The target is a bacterial DUF4160 domain-containing protein.

Target sequence: MKEWKIELPLELSKELEECCEMGPIIDDNELRFLTEEVVDRIKGLKIEIFSNEHPPPHFRVCYSGECNNFTIKDCEALNGNALSSYFRNIKKWHKKNKDLLISFWNKKRPEDCVVGEYRE

Starting minibinder sequence: SSIEQFFKNARKYVQRLADKAYTPEAKKKILKIKKEVKEYEVKAFKEGISEKEVIKRLGKYLFRAQDIWLND

A model of the two together, with the target as the first chain:
């Protein structure tokens, strides 16, 4: 199936990396940050906005060989538990950057893309 | 001691969350938790609270701070 995609500016990828460096979600019994370095360096995280022939577009996050796709509307994961340790980090980032995601897709869609602008 | 390191790591992490907070309101709430961790540290050493109980309580402080930060 044909996929049209755009890659987001490095600035946005770096912002998500910094958000994820605060670590995966812990519950009140998880003690990872007491026994380890407070923050792991997160590098090489990639974010794309993409669509196949069926709207709507989604965004994709890839890190360390693991990828998941997320809805633009409410940041719901579409590909199981890949990156599940970071789902809340990605959701926080998405809340801040949702309008930019929409703006980039609407402005930068490939010329041959059959999927139009994203509207809510 | 390991307990001293656990408190140091907890305070450092909570401070980093505060430094990266998006709003002044979230930053203020997170810094209040840092103060609570410091107060608990004083109590824990004064009363000889066990390592197991310290770890459990610190986890709750860290979760509260992280939750505020993630919802910010």
């Amino acid at each position: 199936m044909k996929e049209w995609k755009i890659e987001l500016p490095l600035e946005l990828s770096k912002e998500l990396e910094e958000c994820c460096e605060m670590g995966p979600i812990i519950d009140d019994n998880e003690l990872r940050f007491l026994t380890e370095e407070v923050v792991d360096r997160i590098k090489g995280l990639k974010i794309e906005i993409f669509s196949n022939e069926h709207p709507p577009p989604h965004f994709r996050v890839c890190y360390s060989g693991e990828c998941n796709n997320f809805t633009i509307k409410d940041c719901e994961a579409l590909n199981g538990n890949a990156l599940s340790s970071y789902f809340r980090n990605i959701k926080k980032w998405h809340k801040k950057n949702k309008d930019l995601l929409i703006s980039f897709w609407n402005k930068k869609r490939p010329e041959d893309c059959v999927v139009g602008e994203y509207r809510e | 001691s390991s307990i001293e390191q656990f408190f140091k790591n907890a305070r450092k992490y909570v401070q980093r969350l505060a430094d990266k907070a998006y709003t002044p309101e979230a930053k203020k709430k997170i810094l209040k938790i840092k103060k609570e961790v410091k107060e608990y540290e004083v109590k824990a050493f004064k009363e000889g609270i066990s390592e197991k109980e310290v770890i459990k309580r610190l986890g709750k402080y860290l979760f509260r701070a992280q939750d505020i930060w993630l919802n910010d």

All structures and binding effects described here are computed rather than measured.

## Round 1: F63Y+L70V

Per the model, F63Y+L70V probably impairs recognition of the target. In the starting binder, F63 rests against target I26, and L70 against target I25, R88 and N89. The variant cannot be placed reliably on the target, so neither the added hydroxyl nor the shorter aliphatic side chain can be singled out. The starting sequence remains the working design.

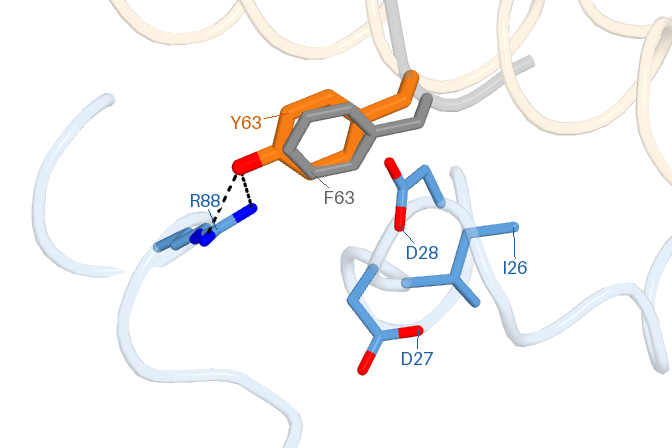
F63Y near target I26, D27, D28 and R88, with the old side chain in gray, the new one in orange and target residues in blue. These views use one predicted model apiece and draw its polar contacts as dashes; a bond that most other predictions lack is treated as absent in the text.

## Round 2: F63R+D72E

Carrying F63R+D72E, the binder is predicted to improve on the working design. Binder position 63 trades its contact with target I26 for a salt bridge to target D28. At the binder's C-terminus, a backbone hydrogen bond to target K92 gives way to a salt bridge between E72 and the same lysine. The two charge pairs plausibly outweigh a lost hydrogen bond from binder N71 to target R88, though their separate contributions are unknown. Both mutations are kept.

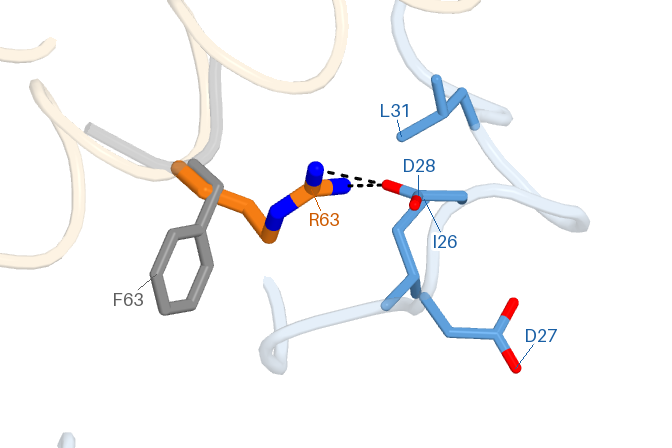
F63R beside target I26, D27, D28 and L31.

## Round 3: W69F

Following W69F, the binder is expected to hold the target less tightly. Like tryptophan, phenylalanine touches target C19, M22 and K92, and the backbone hydrogen bond to K92 persists. Elsewhere, binder N71 regains its bond to target R88, while binder K20 loses touch with target M22. These contacts do not clearly explain the decline, and the working design retains W69.

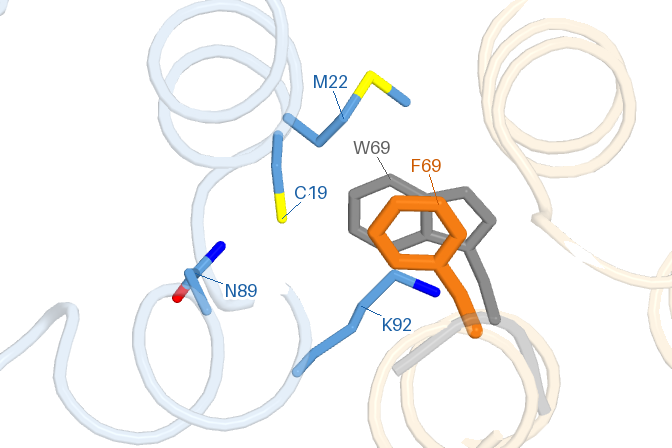
W69F among target C19, M22, N89 and K92.

## Round 4: L62F+L70R

In the computation, L62F+L70R appears to compromise binding severely. Binder L62 ordinarily lies against target L34, and L70 against target I25, R88 and N89, but the variant has no dependable bound arrangement. Arginine may be repelled by target R88, or phenylalanine may be too bulky beside target L34; the double mutation cannot separate these possibilities. Both leucines stay.

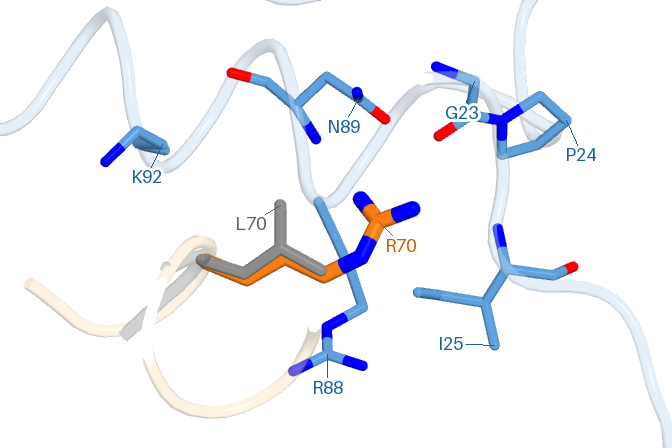
L70R, overlaid on the earlier design's pose, near target I25, R88, N89 and K92.

## Round 5: W69M

In predicted binding, W69M makes the binder far inferior to the working design. The tryptophan spans target C19, M22 and K92, whereas with methionine the model finds no convincing complex. A flexible hydrophobic chain is presumably a poor substitute for a flat, rigid ring on this surface. The mutation is dropped.

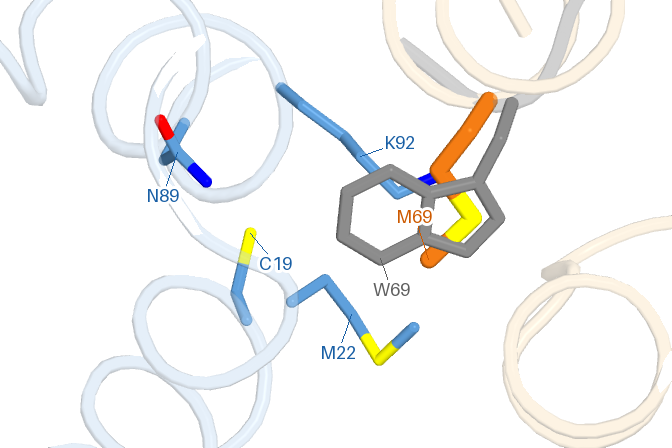
W69M, superimposed on the earlier design's pose, with target C19, M22, N89 and K92.

## Round 6: Q66Y

Variant Q66Y behaves in the model as an improved binder. Where glutamine leans on target I25, tyrosine covers the target's M22, G23, P24 and I25 and forms a hydrogen bond with its N89. Binder Y13 also gains contact with target I25, although the bridge from binder R63 to target D28 is lost.

Tyrosine seems to suit this site because it offers both a broad face to the target's loop and a polar tip to the neighboring helix. Q66Y enters the working design.

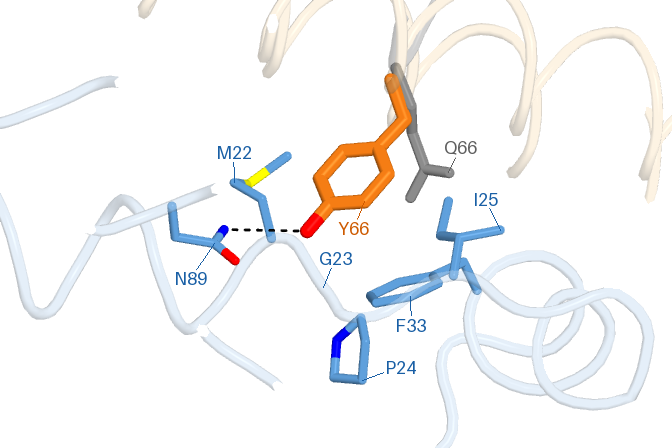
Q66Y alongside target M22, G23, P24, I25 and N89.

## Round 7: K20L

According to the model, K20L probably enhances recognition of the target. The lysine touches target M22 and pairs with target E18. Leucine keeps the M22 contact, and binder R16 takes over the salt bridge to E18. Farther away, binder K60 meets target D28, and binder R63 recovers its bridge to that residue. The likely benefit is a fully nonpolar neighbor for the methionine, obtained without leaving the glutamate unpaired. K20L is carried forward.

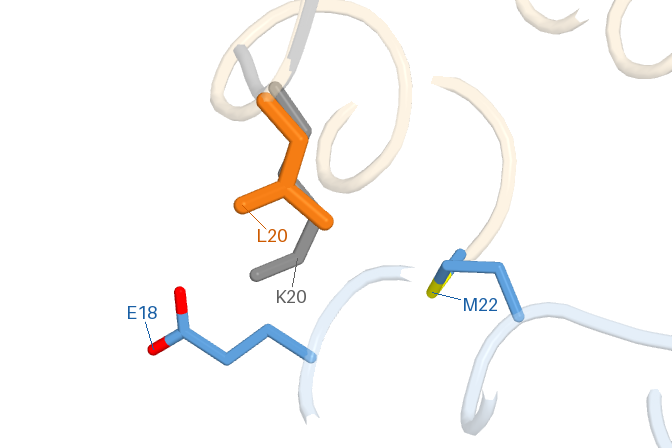
K20L next to target E18 and M22.

## Round 8: Y66T+W69F

With Y66T+W69F, the binder is greatly impaired in predicted binding. The two original rings together cover target C19, the stretch from M22 to I25, and K92; the variant yields no trustworthy placement. Threonine is probably too short to reproduce the tyrosine's packing or its hydrogen bond to target N89, but the smaller ring at binder position 69 may also contribute. The pair is not adopted.

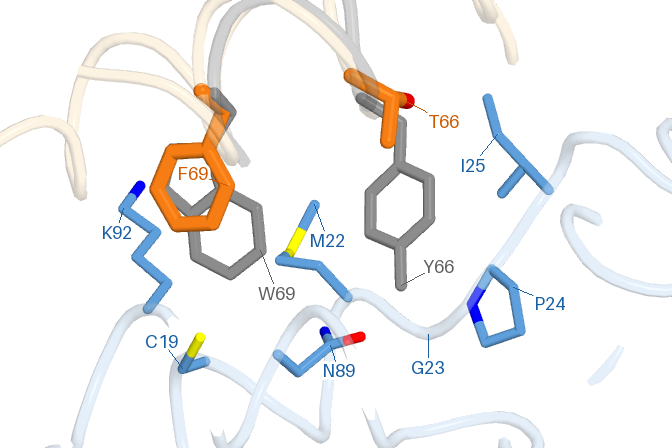
Y66T+W69F with target C19, M22, I25, N89 and K92.

## Round 9: Y22W

After Y22W, the binder is expected to bind much less tightly. Binder Y22 sits in a loop, lies against target K92 and K96, and forms a hydrogen bond with target E15. Tryptophan preserves both lysine contacts but loses that bond, which suggests that the tyrosine hydroxyl matters or that the larger ring fits poorly. Y22 stays.

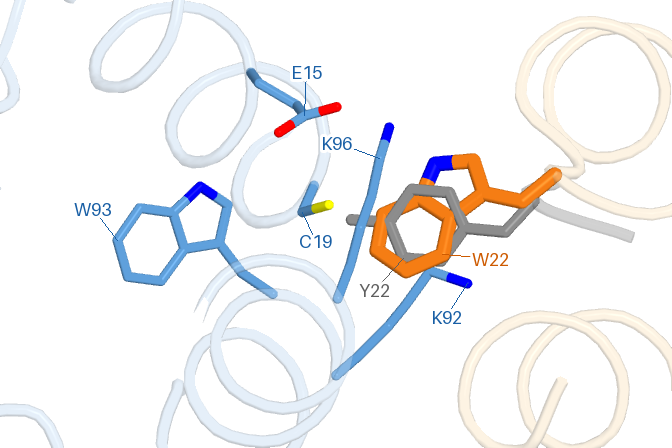
Y22W near target E15, K92, W93 and K96.

## Round 10: L20E

As computed, L20E appears to weaken binding sharply. Leucine sits against target M22, while glutamate only grazes it. Two polar links also disappear: binder R16 to target E18, and binder Y22 to target E15. An acid here probably both sacrifices nonpolar contact and repels target E18, the partner of the original lysine. The working design keeps L20.

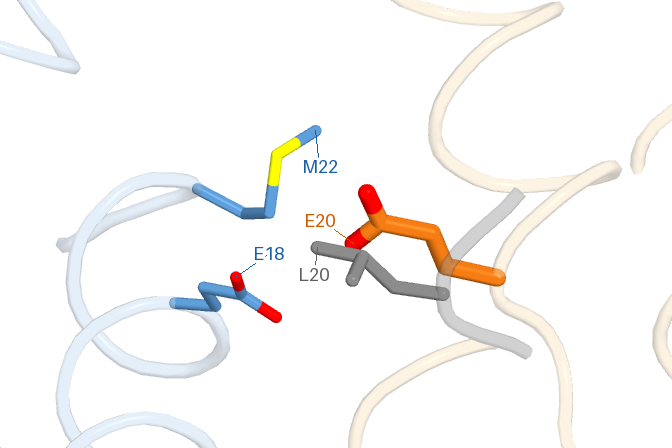
L20E beside target E18 and M22.

## Round 11: L62D

In modelled binding, L62D leaves the binder far inferior to the working design. Aspartate gives up the leucine's contact with target L34 and forms a salt bridge with target R32. Along the same binder helix, I55, L58 and K60 lose their respective contacts with target L31, L34 and D28. The new charge pair apparently cannot repay the disruption of a hydrophobic patch, where a carboxylate is costly to strip of water. L62 is retained.

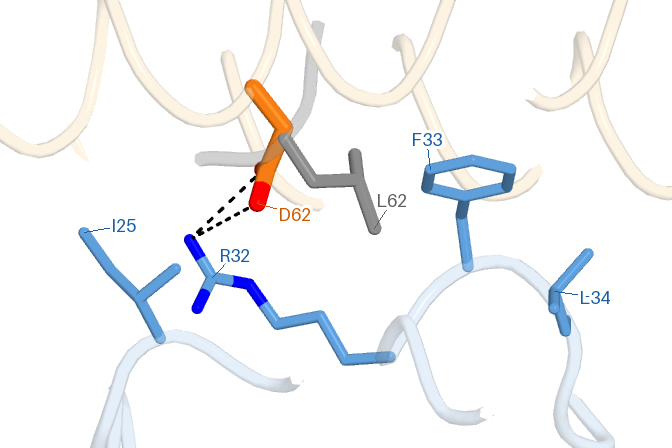
L62D with target I25, R32, F33 and L34.

## Round 12: L17I

Variant L17I behaves in the prediction as a badly compromised binder. Either isomer touches target M22, so the local contact does not explain the result. The losses lie elsewhere, between binder R16 and target E18, binder Y22 and target E15, and binder K60 and target D28. Isoleucine branches close to the backbone and may shift how the first helix sits. The mutation is discarded.

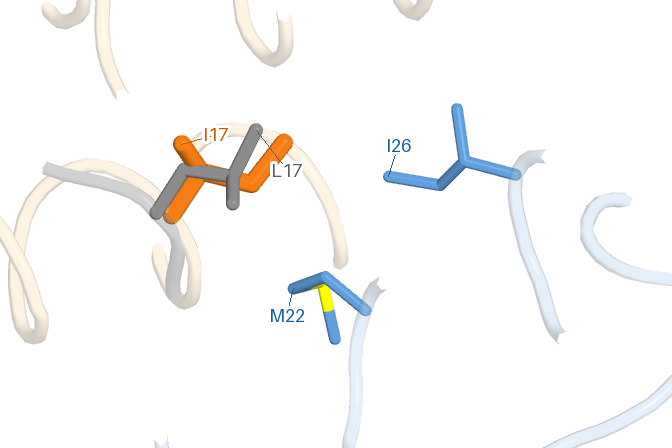
L17I near target M22 and I26.

## Round 13: W69F

Per the model, W69F probably enhances recognition when made in the present working design. Phenylalanine keeps contact with target C19 and K92, but gives up target M22 and the backbone hydrogen bond to K92. Binder Y22 now also presses against target E15, and binder R63 gains a salt bridge to target E30, while binder K60 leaves target D28.

The same mutation is unfavorable in round 3, before Q66Y and K20L. Both of those residues contact target M22, so they may make the larger ring dispensable and let the binder settle differently. W69F joins the working design.

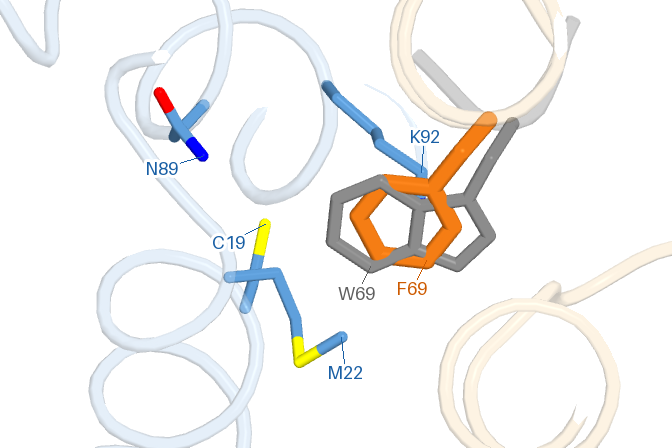
W69F with target C19, M22, N89 and K92.

## Round 14: Y22E

Carrying Y22E, the binder is predicted to be severely impaired. Glutamate forms a salt bridge with target K96, but loses the ring's contact with target K92 and brings a negative charge close to target E15, formerly a hydrogen-bond partner. Binder F69 gains a backbone bond to target K92, while binder R63 loses its links to target D27 and E30. This site of mixed charge seems to prefer a neutral side chain, and Y22 is kept.

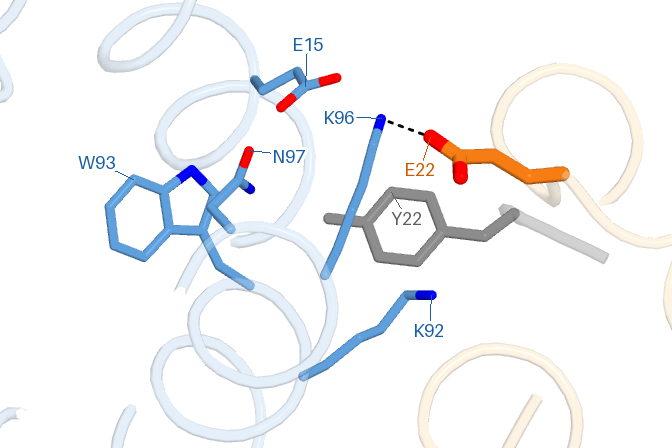
Y22E among target E15, K92, W93, K96 and N97.

## Round 15: Y22W

Following Y22W, now alongside F69, the binder is expected to bind far less tightly. Tryptophan touches target E15, K92 and K96, as tyrosine does, but again lacks the hydrogen bond to E15. Binder R16 switches from target E18 to E21, binder R63 loses its bond to the backbone of target D27, and binder F69 gains a backbone bond to target K92. Every replacement tried for Y22 loses the E15 bond, which strengthens the inference that it matters. The working design is unchanged.

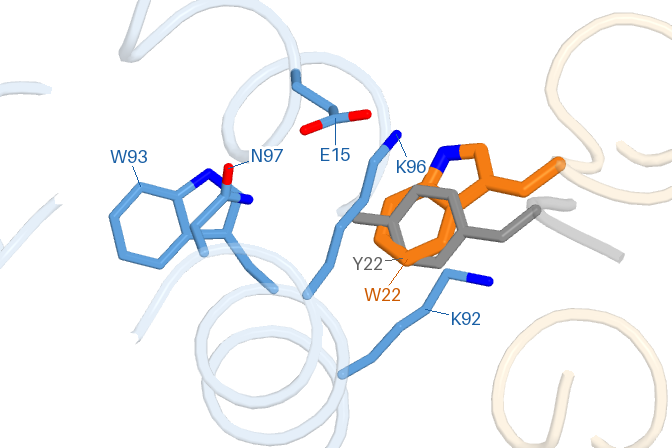
Y22W beside target E15, K92, W93, K96 and N97.

## Round 16: L70Q

In the calculation, L70Q appears to compromise binding heavily. Leucine lies against target R88 and N89, and the glutamine variant cannot be docked with confidence. Although both target residues are polar, their side chains have hydrocarbon portions that leucine may cover better. That reading is consistent with the earlier double mutants containing the shorter valine or the charged arginine. L70 stays.

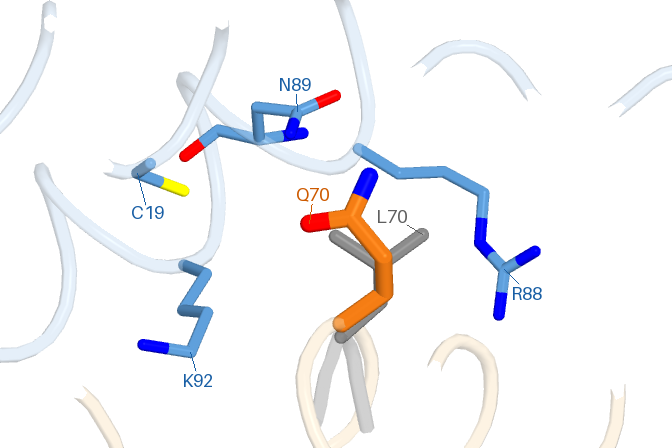
L70Q, placed on the earlier design's pose, near target C19, R88, N89 and K92.

## Round 17: F69L

For binding the target, F69L is predicted to make the binder far inferior to the working design. Phenylalanine rests on target C19 and K92, while leucine gives no credible bound structure. Taken with W69M, this suggests that the position needs an aromatic ring and that hydrophobicity alone is insufficient. F69 is retained.

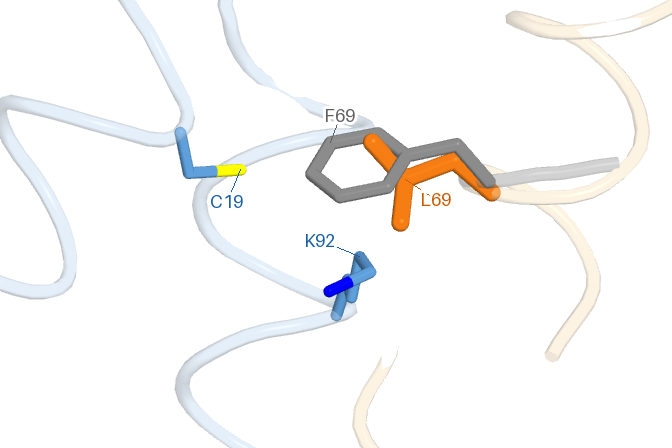
F69L, overlaid on the earlier design's pose, with target C19 and K92.

## What the target asks of a binder

The best design carries K20L+F63R+Q66Y+W69F+D72E. It is predicted to bind far better than the starting design, and its interface is modelled with confidence.

Final sequence: SSIEQFFKNARKYVQRLADLAYTPEAKKKILKIKKEVKEYEVKAFKEGISEKEVIKRLGKYLRRAYDIFLNE

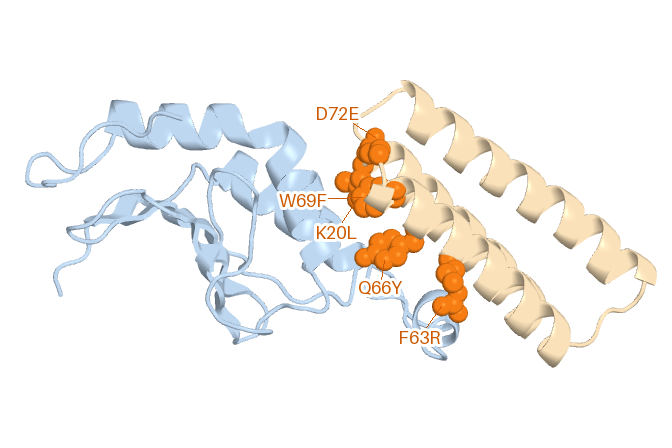
The whole final complex, with the target in pale blue, the binder in pale orange and side chains that differ from the start as orange spheres.

The predictions favor nonpolar cover for two areas of the target. Its M22 is surrounded by binder Y13, R16, L17, L20 and Y66, with leucine preferred at 17 and 20. Its L31, L34 and T35 meet binder F6, I55, L58 and L62, although only position 62 of that group is tested.

Three aromatic positions have distinct preferences. Tyrosine is favored at 22, where it bonds to target E15, and at 66, where it covers the target's loop and reaches N89. Position 69 favors phenylalanine once Y66 and L20 are present, and tryptophan before then. Beside it, leucine is preferred at 70. Complementary charges complete the interface: binder R63 and E72, favored as a pair, meet target E30 and K92.

The predictions argue against acids at binder positions 20, 22 and 62, even where a new salt bridge forms. They also disfavor nonaromatic residues at 69, glutamine at 70, and the seemingly conservative choices of isoleucine at 17 and tryptophan at 22.